The surface this nanobody covers is a patch of strands and neighbouring loops on 5-hydroxyisourate hydrolase from Candidatus Kentron sp. LFY. The structures and binding effects described here all come from prediction, and none from measurement.

Target sequence: MSSISLHVLDTTEGAPASGLLVTLKLLAEPSRGGVLICQEITDADGRIRELLPQGGQGGLYHISIAPRDHSWPFYPNIEFEIMVDEDRHHHIPLVLSRYGFFSACMPS

Starting binder: EVQLVESGGGLVQAGGFLRLSCELRGSTFDGVIMAWFRQAPGKEREFVAGMLYEAYYEEFVKGRFTISRDNAKSTVYLQMSSLKPEDTAIYFCARPKRKKYSISTGEYAYWGRGTQVTVSS

Computed backbone of the complex, before any changes:
């Protein structure tokens, strides 16, 4: 049983990135089709603690992240795909700056 | 007491259209996420469309259904067009437990009683 959490920090503001719209889809193959799993908003700490709650399916996921007010001048949205392992928790950190972003997951 | 009141269902011929309404009572509507599900006879409830800041539609209704809301009336609408016999189901609106909508019915705290949509061929 797999799970996913997300944490977004905005280094431009030096603060957690709250209020971001996040969409999670399960894909059959990279960059093709997808079934909605959920859509959720990052909390005051910039987190979604259970983007994929415990008991989720392993497989290929697509994550889309965007501000509600279109306030990101260089990255209007950030999207990426991850291969979620079976029976592990996947914490996804995202560090955002004006002209860059970084993420490195260490499944547990 | 939080209540979801659906209306607008009925019998319609294939190719026709209906507008479903779901009114939220007993809670503030602003900032509340609403979703539409449907249940055909003998099947499980399935997610149809949701709204957070913008609408999302499952592929089987995309281009045919439009979700909208009127915050002043605390109401979400589902405008259905180009209806097919396969769209025959009881349609439910649901309010999630938090600012999230999901295909999982366990994420929803409140459900309406449902409104029947029957599409004849």
């Amino acid at each position: 049983m797999s799970s996913i959490s997300l944490h977004v920090l905005d280094t431009t503001e030096g603060a957690p990135a709250s209020g971001l719209l996040v969409t999670l889809k399960l894909l059959a193959e990279p960059s093709r089709g997808g079934v909605l799993i959920c859509q959720e908003i990052t909390d005051a700490d910039g987190r979604i603690r259970e983007l994929l709650p415990q008991g989720g399916q392993g497989g290929l996921y697509h994550i889309s992240i965007a501000p509600r007010d279109h306030s990101w001048p260089f990255y209007p949205n950030i999207e990426f795909e991850i291969m979620v392992d079976e029976d592990r928790h996947h914490h996804i950190p995202l560090v955002l700056s004006r002209y860059g972003f970084f993420s490195a997951c260490m499944p547990s | 007491e939080v209540q979801l009141v659906e209306s607008g269902g009925g019998l319609v011929q294939a190719g026709g259209f209906l507008r479903l309404s779901c009114e939220l009572r007993g809670s503030t509507f602003d900032g509340v996420i609403m979703a539409w599900f449907r249940q055909a006879p003998g099947k499980e409830r399935e997610f149809v469309a949701g709204m957070l800041y913008e609408a999302y539609y499952e592929e089987f209704v995309k281009g045919r259904f439009t979700i909208s809301r009127d915050n002043a009336k605390s109401t979400v609408y589902l405008q259905m067009s180009s209806l097919k016999p396969e769209d025959t189901a009881i349609y439910f609106c649901a309010r999630p437990k938090r600012k999230k909508y999901s295909i999982s019915t366990g994420e929803y705290a409140y459900w309406g009683r449902g409104t029947q949509v029957t599409v004849s061929s």

Numbering runs sequentially along each chain, with no antibody scheme applied. Substitutions are always in the binder, and each variant is built on and compared with the current lead. At first that is the starting binder, which has no reliable modelled pose.

The first variant combines Tyr53Lys and Tyr56Phe in CDR2 with Lys99Glu in CDR3, positions with no assignable contacts as yet. Together they are predicted to disfavor binding. The pose remains uncertain, so contacts cannot explain the decline, and the starting binder stays.

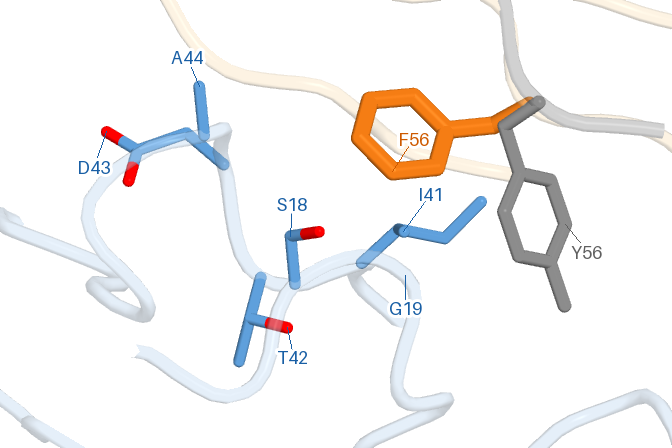
Tyr56Phe near target Gly19, Ile41 and Asp43, with the old binder laid onto the new pose; in the close-ups the old side chain is gray, the new one orange and target residues blue. Dashes in these pictures mark polar contacts in a single prediction; the discussion ignores those that don't recur across predictions.

Leu52Phe and Tyr53Ser in CDR2 come with Tyr101Met in CDR3, again without known contacts to start from. If you make these substitutions, predicted binding goes up sharply, and this becomes the current lead. Phe52 rests on target Leu21, Gln39, Glu40 and Ile41, while Ser53 only grazes Leu21. Met101 lies against target Gln39 and forms a backbone-to-backbone hydrogen bond with it. Hydrophobic cover beside strand-like pairing plausibly settles the pose, though no single substitution can take the credit.

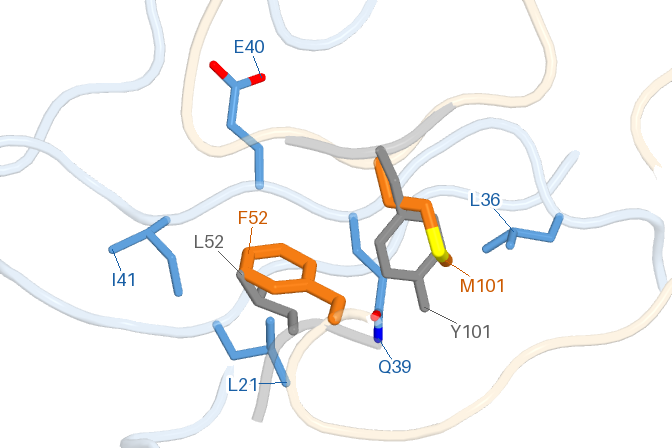
Leu52Phe and Tyr101Met with target Leu21, Leu36, Gln39, Glu40 and Ile41.

Phe52Ala shrinks that aromatic side chain, and Lys99Ser replaces a lysine that skims target Gln39, Glu40 and Ile41. The variant's modelled grip loosens, and the lead stands. Ser99 skims the same residues, but Ala52 keeps only a faint touch on Gln39, making lost hydrophobic packing the likelier cause.

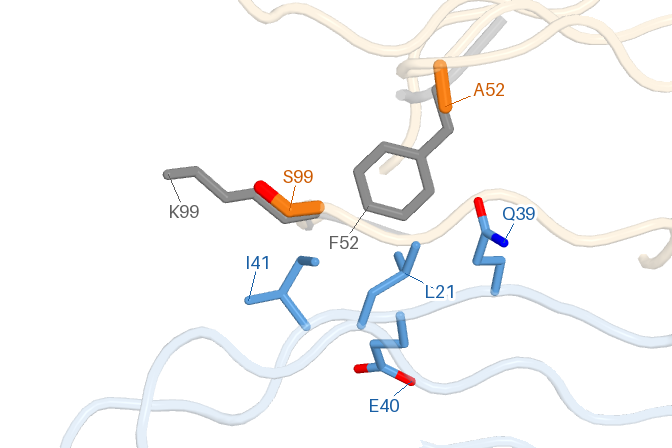
Phe52Ala and Lys99Ser with target Leu21, Gln39, Glu40 and Ile41.

Lys99His alters the same lightly engaged lysine, while Ser102Met removes a CDR3 serine that hydrogen-bonds to the backbone of target Ile37. This sequence is predicted to bind much more loosely and is dropped. No dependable pose remains. Methionine lacks the hydroxyl and may crowd the strand, but His99 could also contribute.

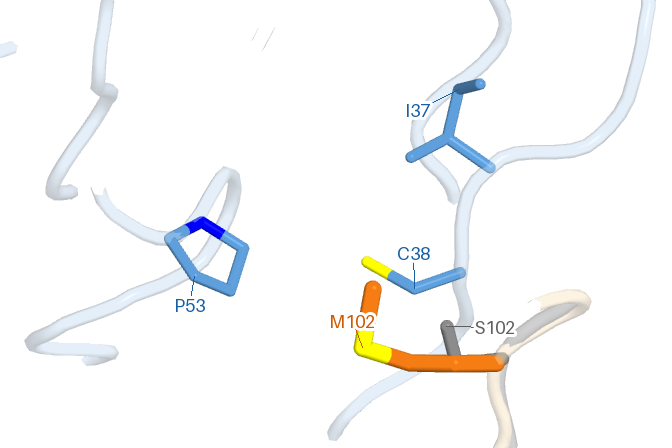
Ser102Met with target Ile37, Cys38 and Pro53.

Phe52Leu, made alone, restores the original residue where the ring meets target Leu21, Gln39, Glu40 and Ile41. The substitution enhances predicted affinity and is carried forward. Leu52 covers the same residues, and binder Ser53 now sits against target Leu21 and Arg68. Leucine probably fills the site while letting its neighbour approach more closely.

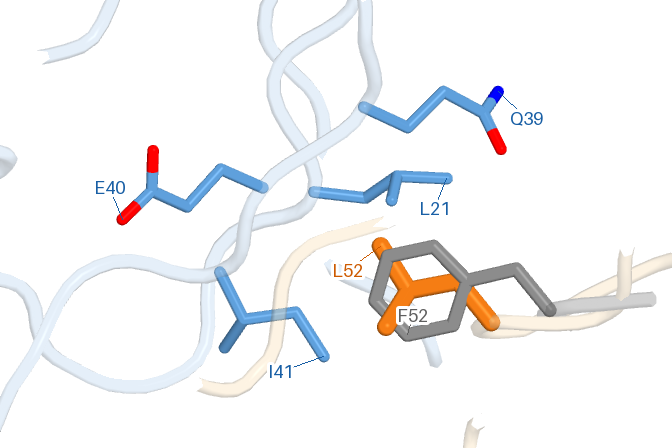
Phe52Leu with target Leu21, Gln39, Glu40 and Ile41.

Leu52Gly and Ser53Lys change both of these CDR2 contacts. In the prediction, the pair strongly disfavors binding and is not kept. The binder has no clear placement. Glycine gives up the hydrophobic packing, and lysine would put a positive charge near target Arg68, so either could be responsible.

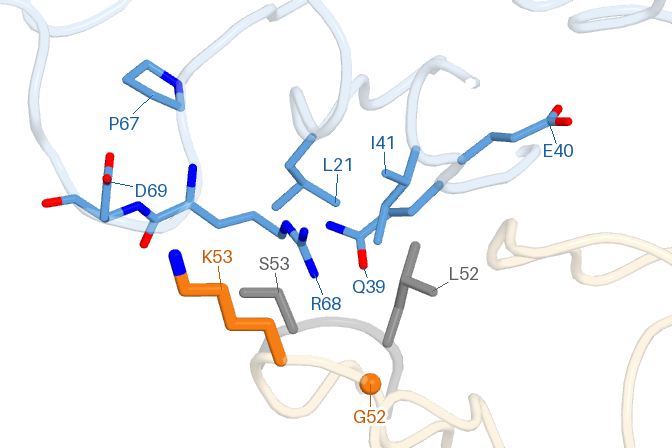
Leu52Gly and Ser53Lys, laid onto the earlier design's pose, with target Leu21, Gln39, Ile41 and Arg68.

Glu54Asp shortens a CDR2 residue with no stable contact, and Arg98Leu removes a CDR3 salt bridge to target Glu40. With both made, computed binding goes down steeply, leaving the lead unchanged. The pose becomes unreliable. The lost charge pair is one candidate, but an effect of either new side chain on loop shape is also possible.

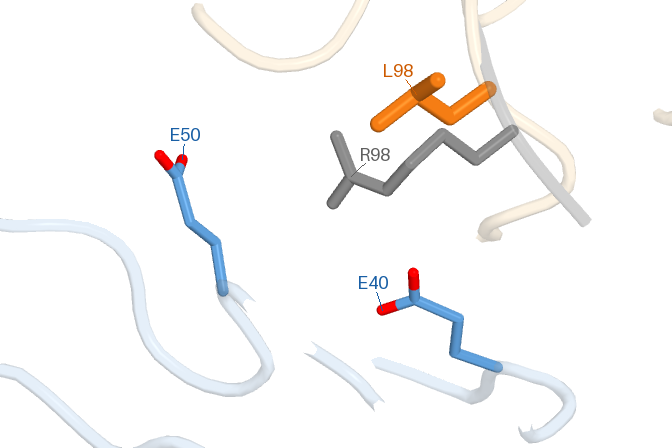
Arg98Leu with target Glu40 and Glu50.

Tyr56Leu replaces a ring lying on target Leu36, and Met101Leu replaces the methionine that lies against target Gln39 and pairs with its backbone. The predicted grip tightens, and both enter the lead. Leu56 reaches Leu36 and Gln39, while Leu101 keeps the backbone bond without the side-chain packing. Binder framework residue Phe47 now meets Leu36 and binder Arg98 settles against Glu40, although Ser53 leaves Leu21. The compact leucines may let the binder close more snugly around target Leu36.

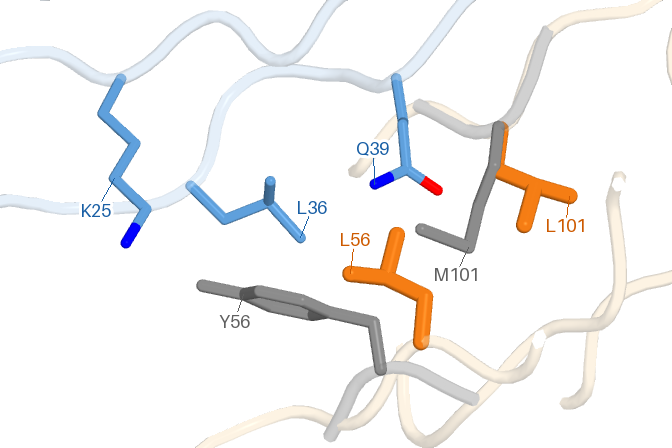
Met101Leu and Tyr56Leu with target Lys25, Leu36 and Gln39.

Ser53Ala, Leu56Trp and Leu101Tyr alter, respectively, the contact with target Arg68, the packing on Leu36 and Gln39, and the residue paired with the Gln39 backbone. The resulting sequence is expected to bind far more loosely and is set aside. It yields no trustworthy pose. Large rings at both positions may overcrowd the strand, though their effects cannot be separated from that of Ala53.

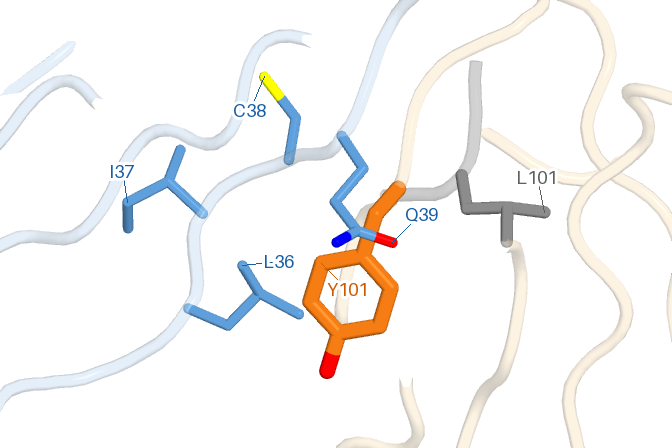
Leu101Tyr with target Leu36, Ile37, Cys38 and Gln39.

Ser53Glu puts an acid where serine touches target Arg68, and Leu101Thr changes the residue bonded to the Gln39 backbone. The substitutions reduce predicted affinity, so the lead holds. Glu53 does form a salt bridge with Arg68, and Thr101 keeps the backbone bond. Binder Ser102 gains contact with target Cys38, but Phe47 loses Leu36. An exposed salt bridge may repay too little to offset lost hydrophobic contact.

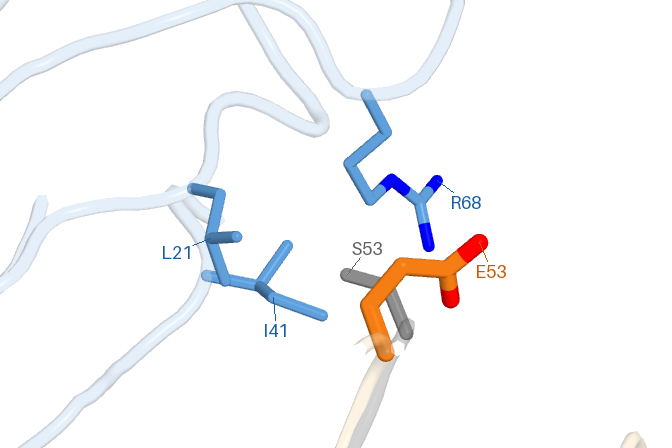
Ser53Glu with target Leu21, Ile41 and Arg68.

Leu52Phe, Glu54Ile and Leu56Ile all fall in CDR2. In the current lead, Leu52 contacts target Gln39, Glu40 and Ile41, Glu54 has come to rest on Leu21, and Leu56 covers Leu36 and Gln39. The combination is predicted to disfavor binding heavily and is discarded. Phe52 adds Leu21, but Ile54 merely brushes Gln39 and Ile56 loses Leu36. In CDR3, Lys99 loses its packing and backbone bond with target Ile41, and Arg98 its packing on Glu40. A poorer CDR2 fit seems to unseat the neighbouring loop too.

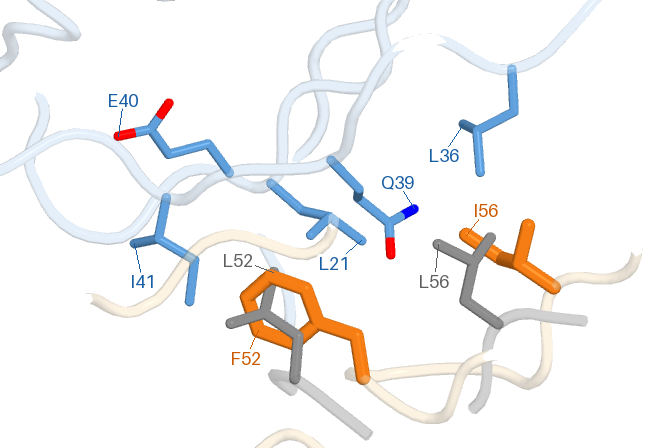
Leu52Phe and Leu56Ile with target Leu21, Leu36, Gln39, Glu40 and Ile41.

Leu52Val shortens the leucine on target Gln39, Glu40 and Ile41, while Ile103Val trims a CDR3 residue that covers target Leu36 and Ile37 and pairs with the Ile37 backbone. If you make both, modelled binding goes down, and neither is retained. Val103 preserves its contacts, but Val52 touches only Leu21 and Ile41. Binder Arg98 also loses its packing on Glu40, and Ser102 its bond to Ile37. Valine at 52 probably lacks the reach to span the site.

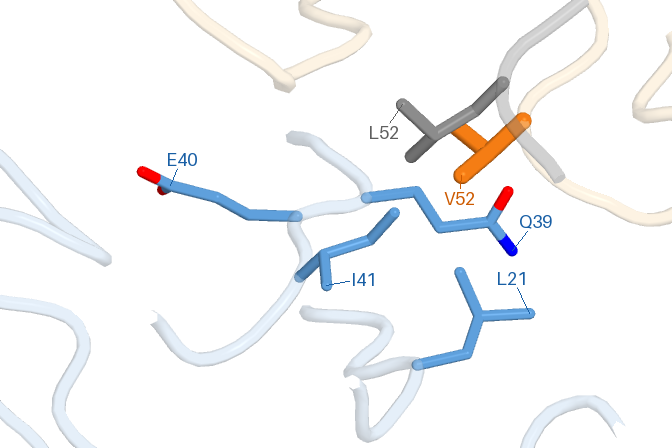
Leu52Val with target Leu21, Gln39, Glu40 and Ile41.

Leu56Phe and Leu101Tyr put rings in place of the leucines at target Leu36 and Gln39. Alongside them, Arg98Asn replaces an arginine that lies against target Glu40, forms a salt bridge with it and hydrogen-bonds to the Glu50 backbone. The computed grip loosens greatly, and the lead is unchanged. No convincing pose emerges. Tyr101 is a recurring suspect, since an earlier lead accommodates a ring at 56, but the lost arginine complicates that reading.

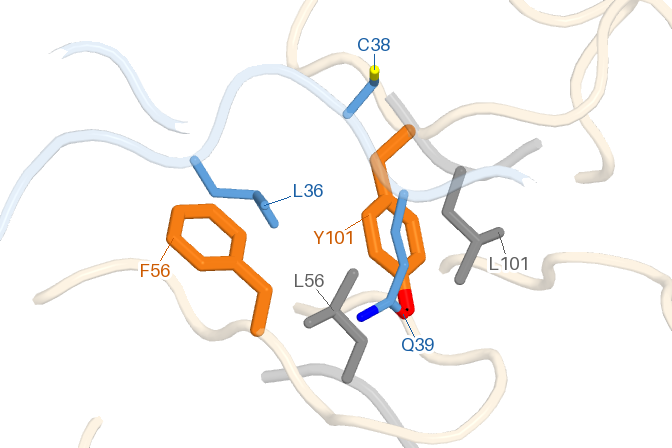
Leu101Tyr and Leu56Phe with target Leu36, Cys38 and Gln39.

Ser53Tyr enlarges the residue touching target Arg68, while Ala55Pro in CDR2 and Ser104Ala in CDR3 change positions without lasting contacts. This sequence is predicted to bind more tightly and becomes the current lead. Tyr53 spreads over target Gly19, Leu21, Ile41 and Arg68 and hydrogen-bonds to the Gly19 backbone, while binder Ser102 loses its bond to Ile37. The broad ring is the most visible explanation. Pro55 and Ala104 remain out of steady contact but could help shape their loops.

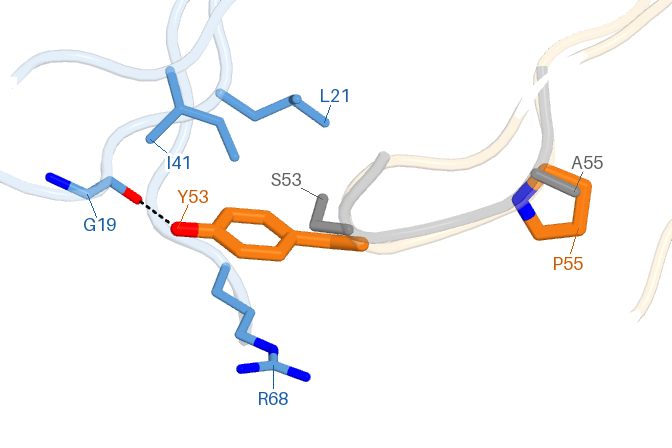
Ser53Tyr and Ala55Pro with target Gly19, Leu21, Ile41 and Arg68.

Leu52Gly, Tyr53Gly and Glu54Phe replace consecutive residues that all touch target Leu21, with Leu52 and Tyr53 also covering Ile41 and its surroundings. These substitutions reduce predicted affinity severely and are dropped. The pose is no longer well defined. Adjacent glycines probably both strip the hydrophobic cover and slacken CDR2, and the role of Phe54 is unresolved.

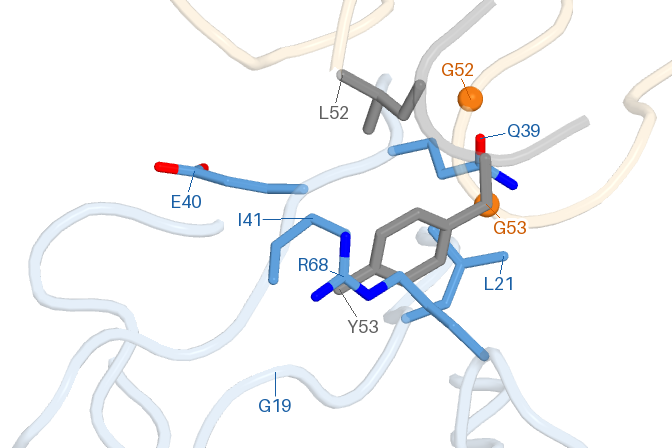
Tyr53Gly and Leu52Gly with target Gly19, Leu21, Gln39, Ile41 and Arg68.

Leu56Tyr, Leu101Tyr and Ala104Ser restore starting residues at the Leu36 and Gln39 packing site, the Gln39 backbone pairing and a position without steady contact. Together they strongly disfavor binding in the model, and the lead stays. Once more there is no reliable pose. This variant differs from the start only by Pro55, so proline alone is insufficient, and Tyr101 again accompanies an unsettled complex.

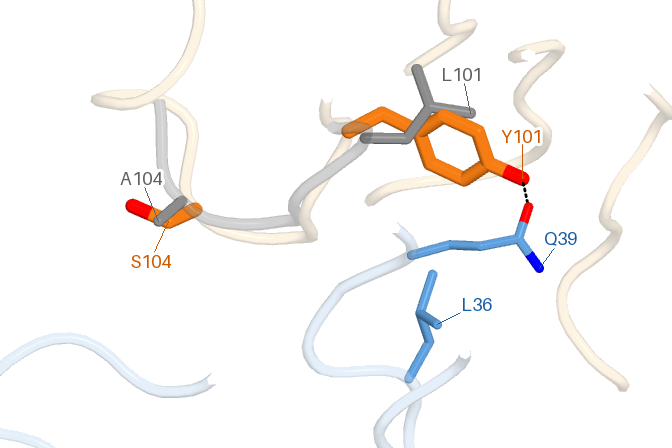
Leu101Tyr and Ala104Ser with target Leu36 and Gln39.

Leu56Ala, on its own, cuts back the side chain covering target Leu36 and Gln39. If you make it, predicted binding drops sharply, so leucine remains. Ala56 scarcely reaches either residue. Binder Leu52 also loses Leu21, and Tyr53 gives up its packing and hydrogen bond at Gly19 while gaining a bond to Arg68. Leu56 thus appears to position the rest of CDR2 as well as supply its own packing.

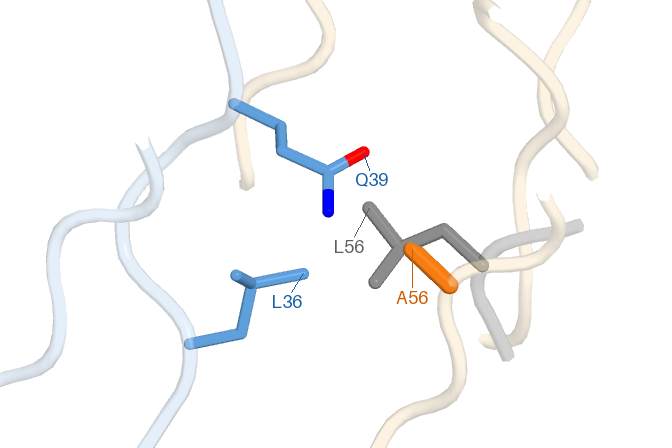
Leu56Ala with target Leu36 and Gln39.

Glu58Arg changes a CDR2 residue that grazes target Leu36, and Arg98Gly removes an arginine now only lightly touching target Glu40. The predicted grip neither tightens nor loosens appreciably, and the lead is retained. Arg58 lies against Leu36, while Gly98 makes no stable contact. Arg98 looks dispensable in this lead, perhaps because binder Lys100 pairs with Glu40, although Arg58 could be masking a loss.

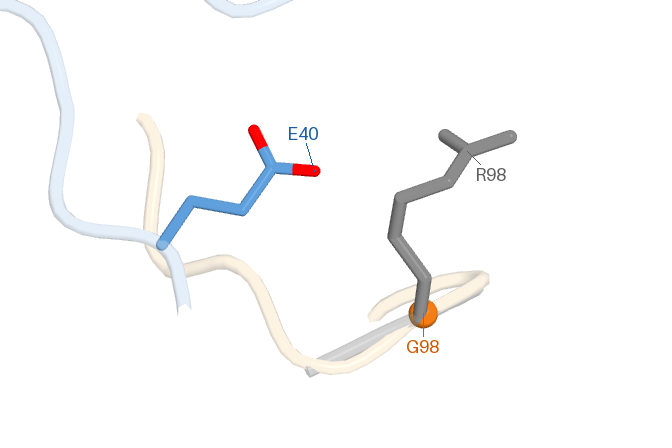
Arg98Gly with target Glu40.

The best design overall is the lead established by Ser53Tyr, Ala55Pro and Ser104Ala. It has a confidently modelled interface and far better predicted binding than the start. Because positions 52 and 53 return to their original residues, its net substitutions are Ala55Pro, Tyr56Leu, Tyr101Leu and Ser104Ala.

Final binder: EVQLVESGGGLVQAGGFLRLSCELRGSTFDGVIMAWFRQAPGKEREFVAGMLYEPLYEEFVKGRFTISRDNAKSTVYLQMSSLKPEDTAIYFCARPKRKKLSIATGEYAYWGRGTQVTVSS

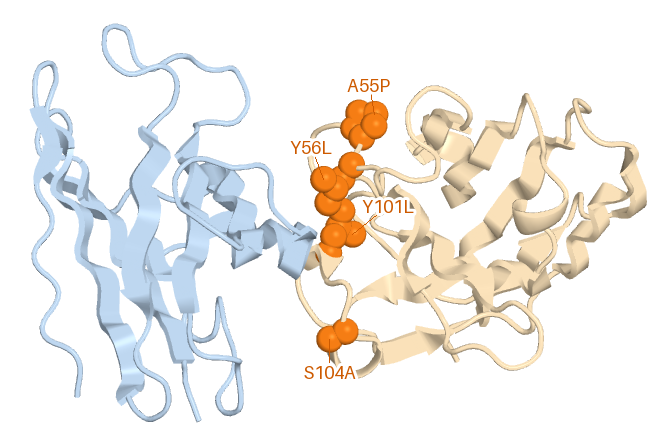
The whole final complex, with the target pale blue, the binder pale orange and side chains that differ from the start as orange spheres.

For this target, the predictions favor a CDR3 that pairs with the exposed strand backbone, through binder Lys99, Leu101 and Ile103 against target Ile41, Gln39 and Ile37. Binder Lys100 adds a positive charge for target Glu40 and hydrogen bonds to the Glu50 and Leu51 backbone, though it is never varied. Beside that pairing, the predictions favor well-fitted hydrophobic cover: leucine at binder 52 over target Leu21 and Gln39 to Ile41, tyrosine at 53 reaching Gly19 and Arg68, and leucine at 56 joining Phe47 and Ile103 around target Leu36. The leucines at 52 and 56 have the firmest support, each being tested by a lone substitution.

The predictions argue against small side chains at 52 or 56, phenylalanine in place of Leu52, and accepting a new salt bridge at the expense of packing. They also favor a non-aromatic residue such as leucine at 101, since every design with tyrosine there lacks a reliable pose, although that substitution is never tested alone.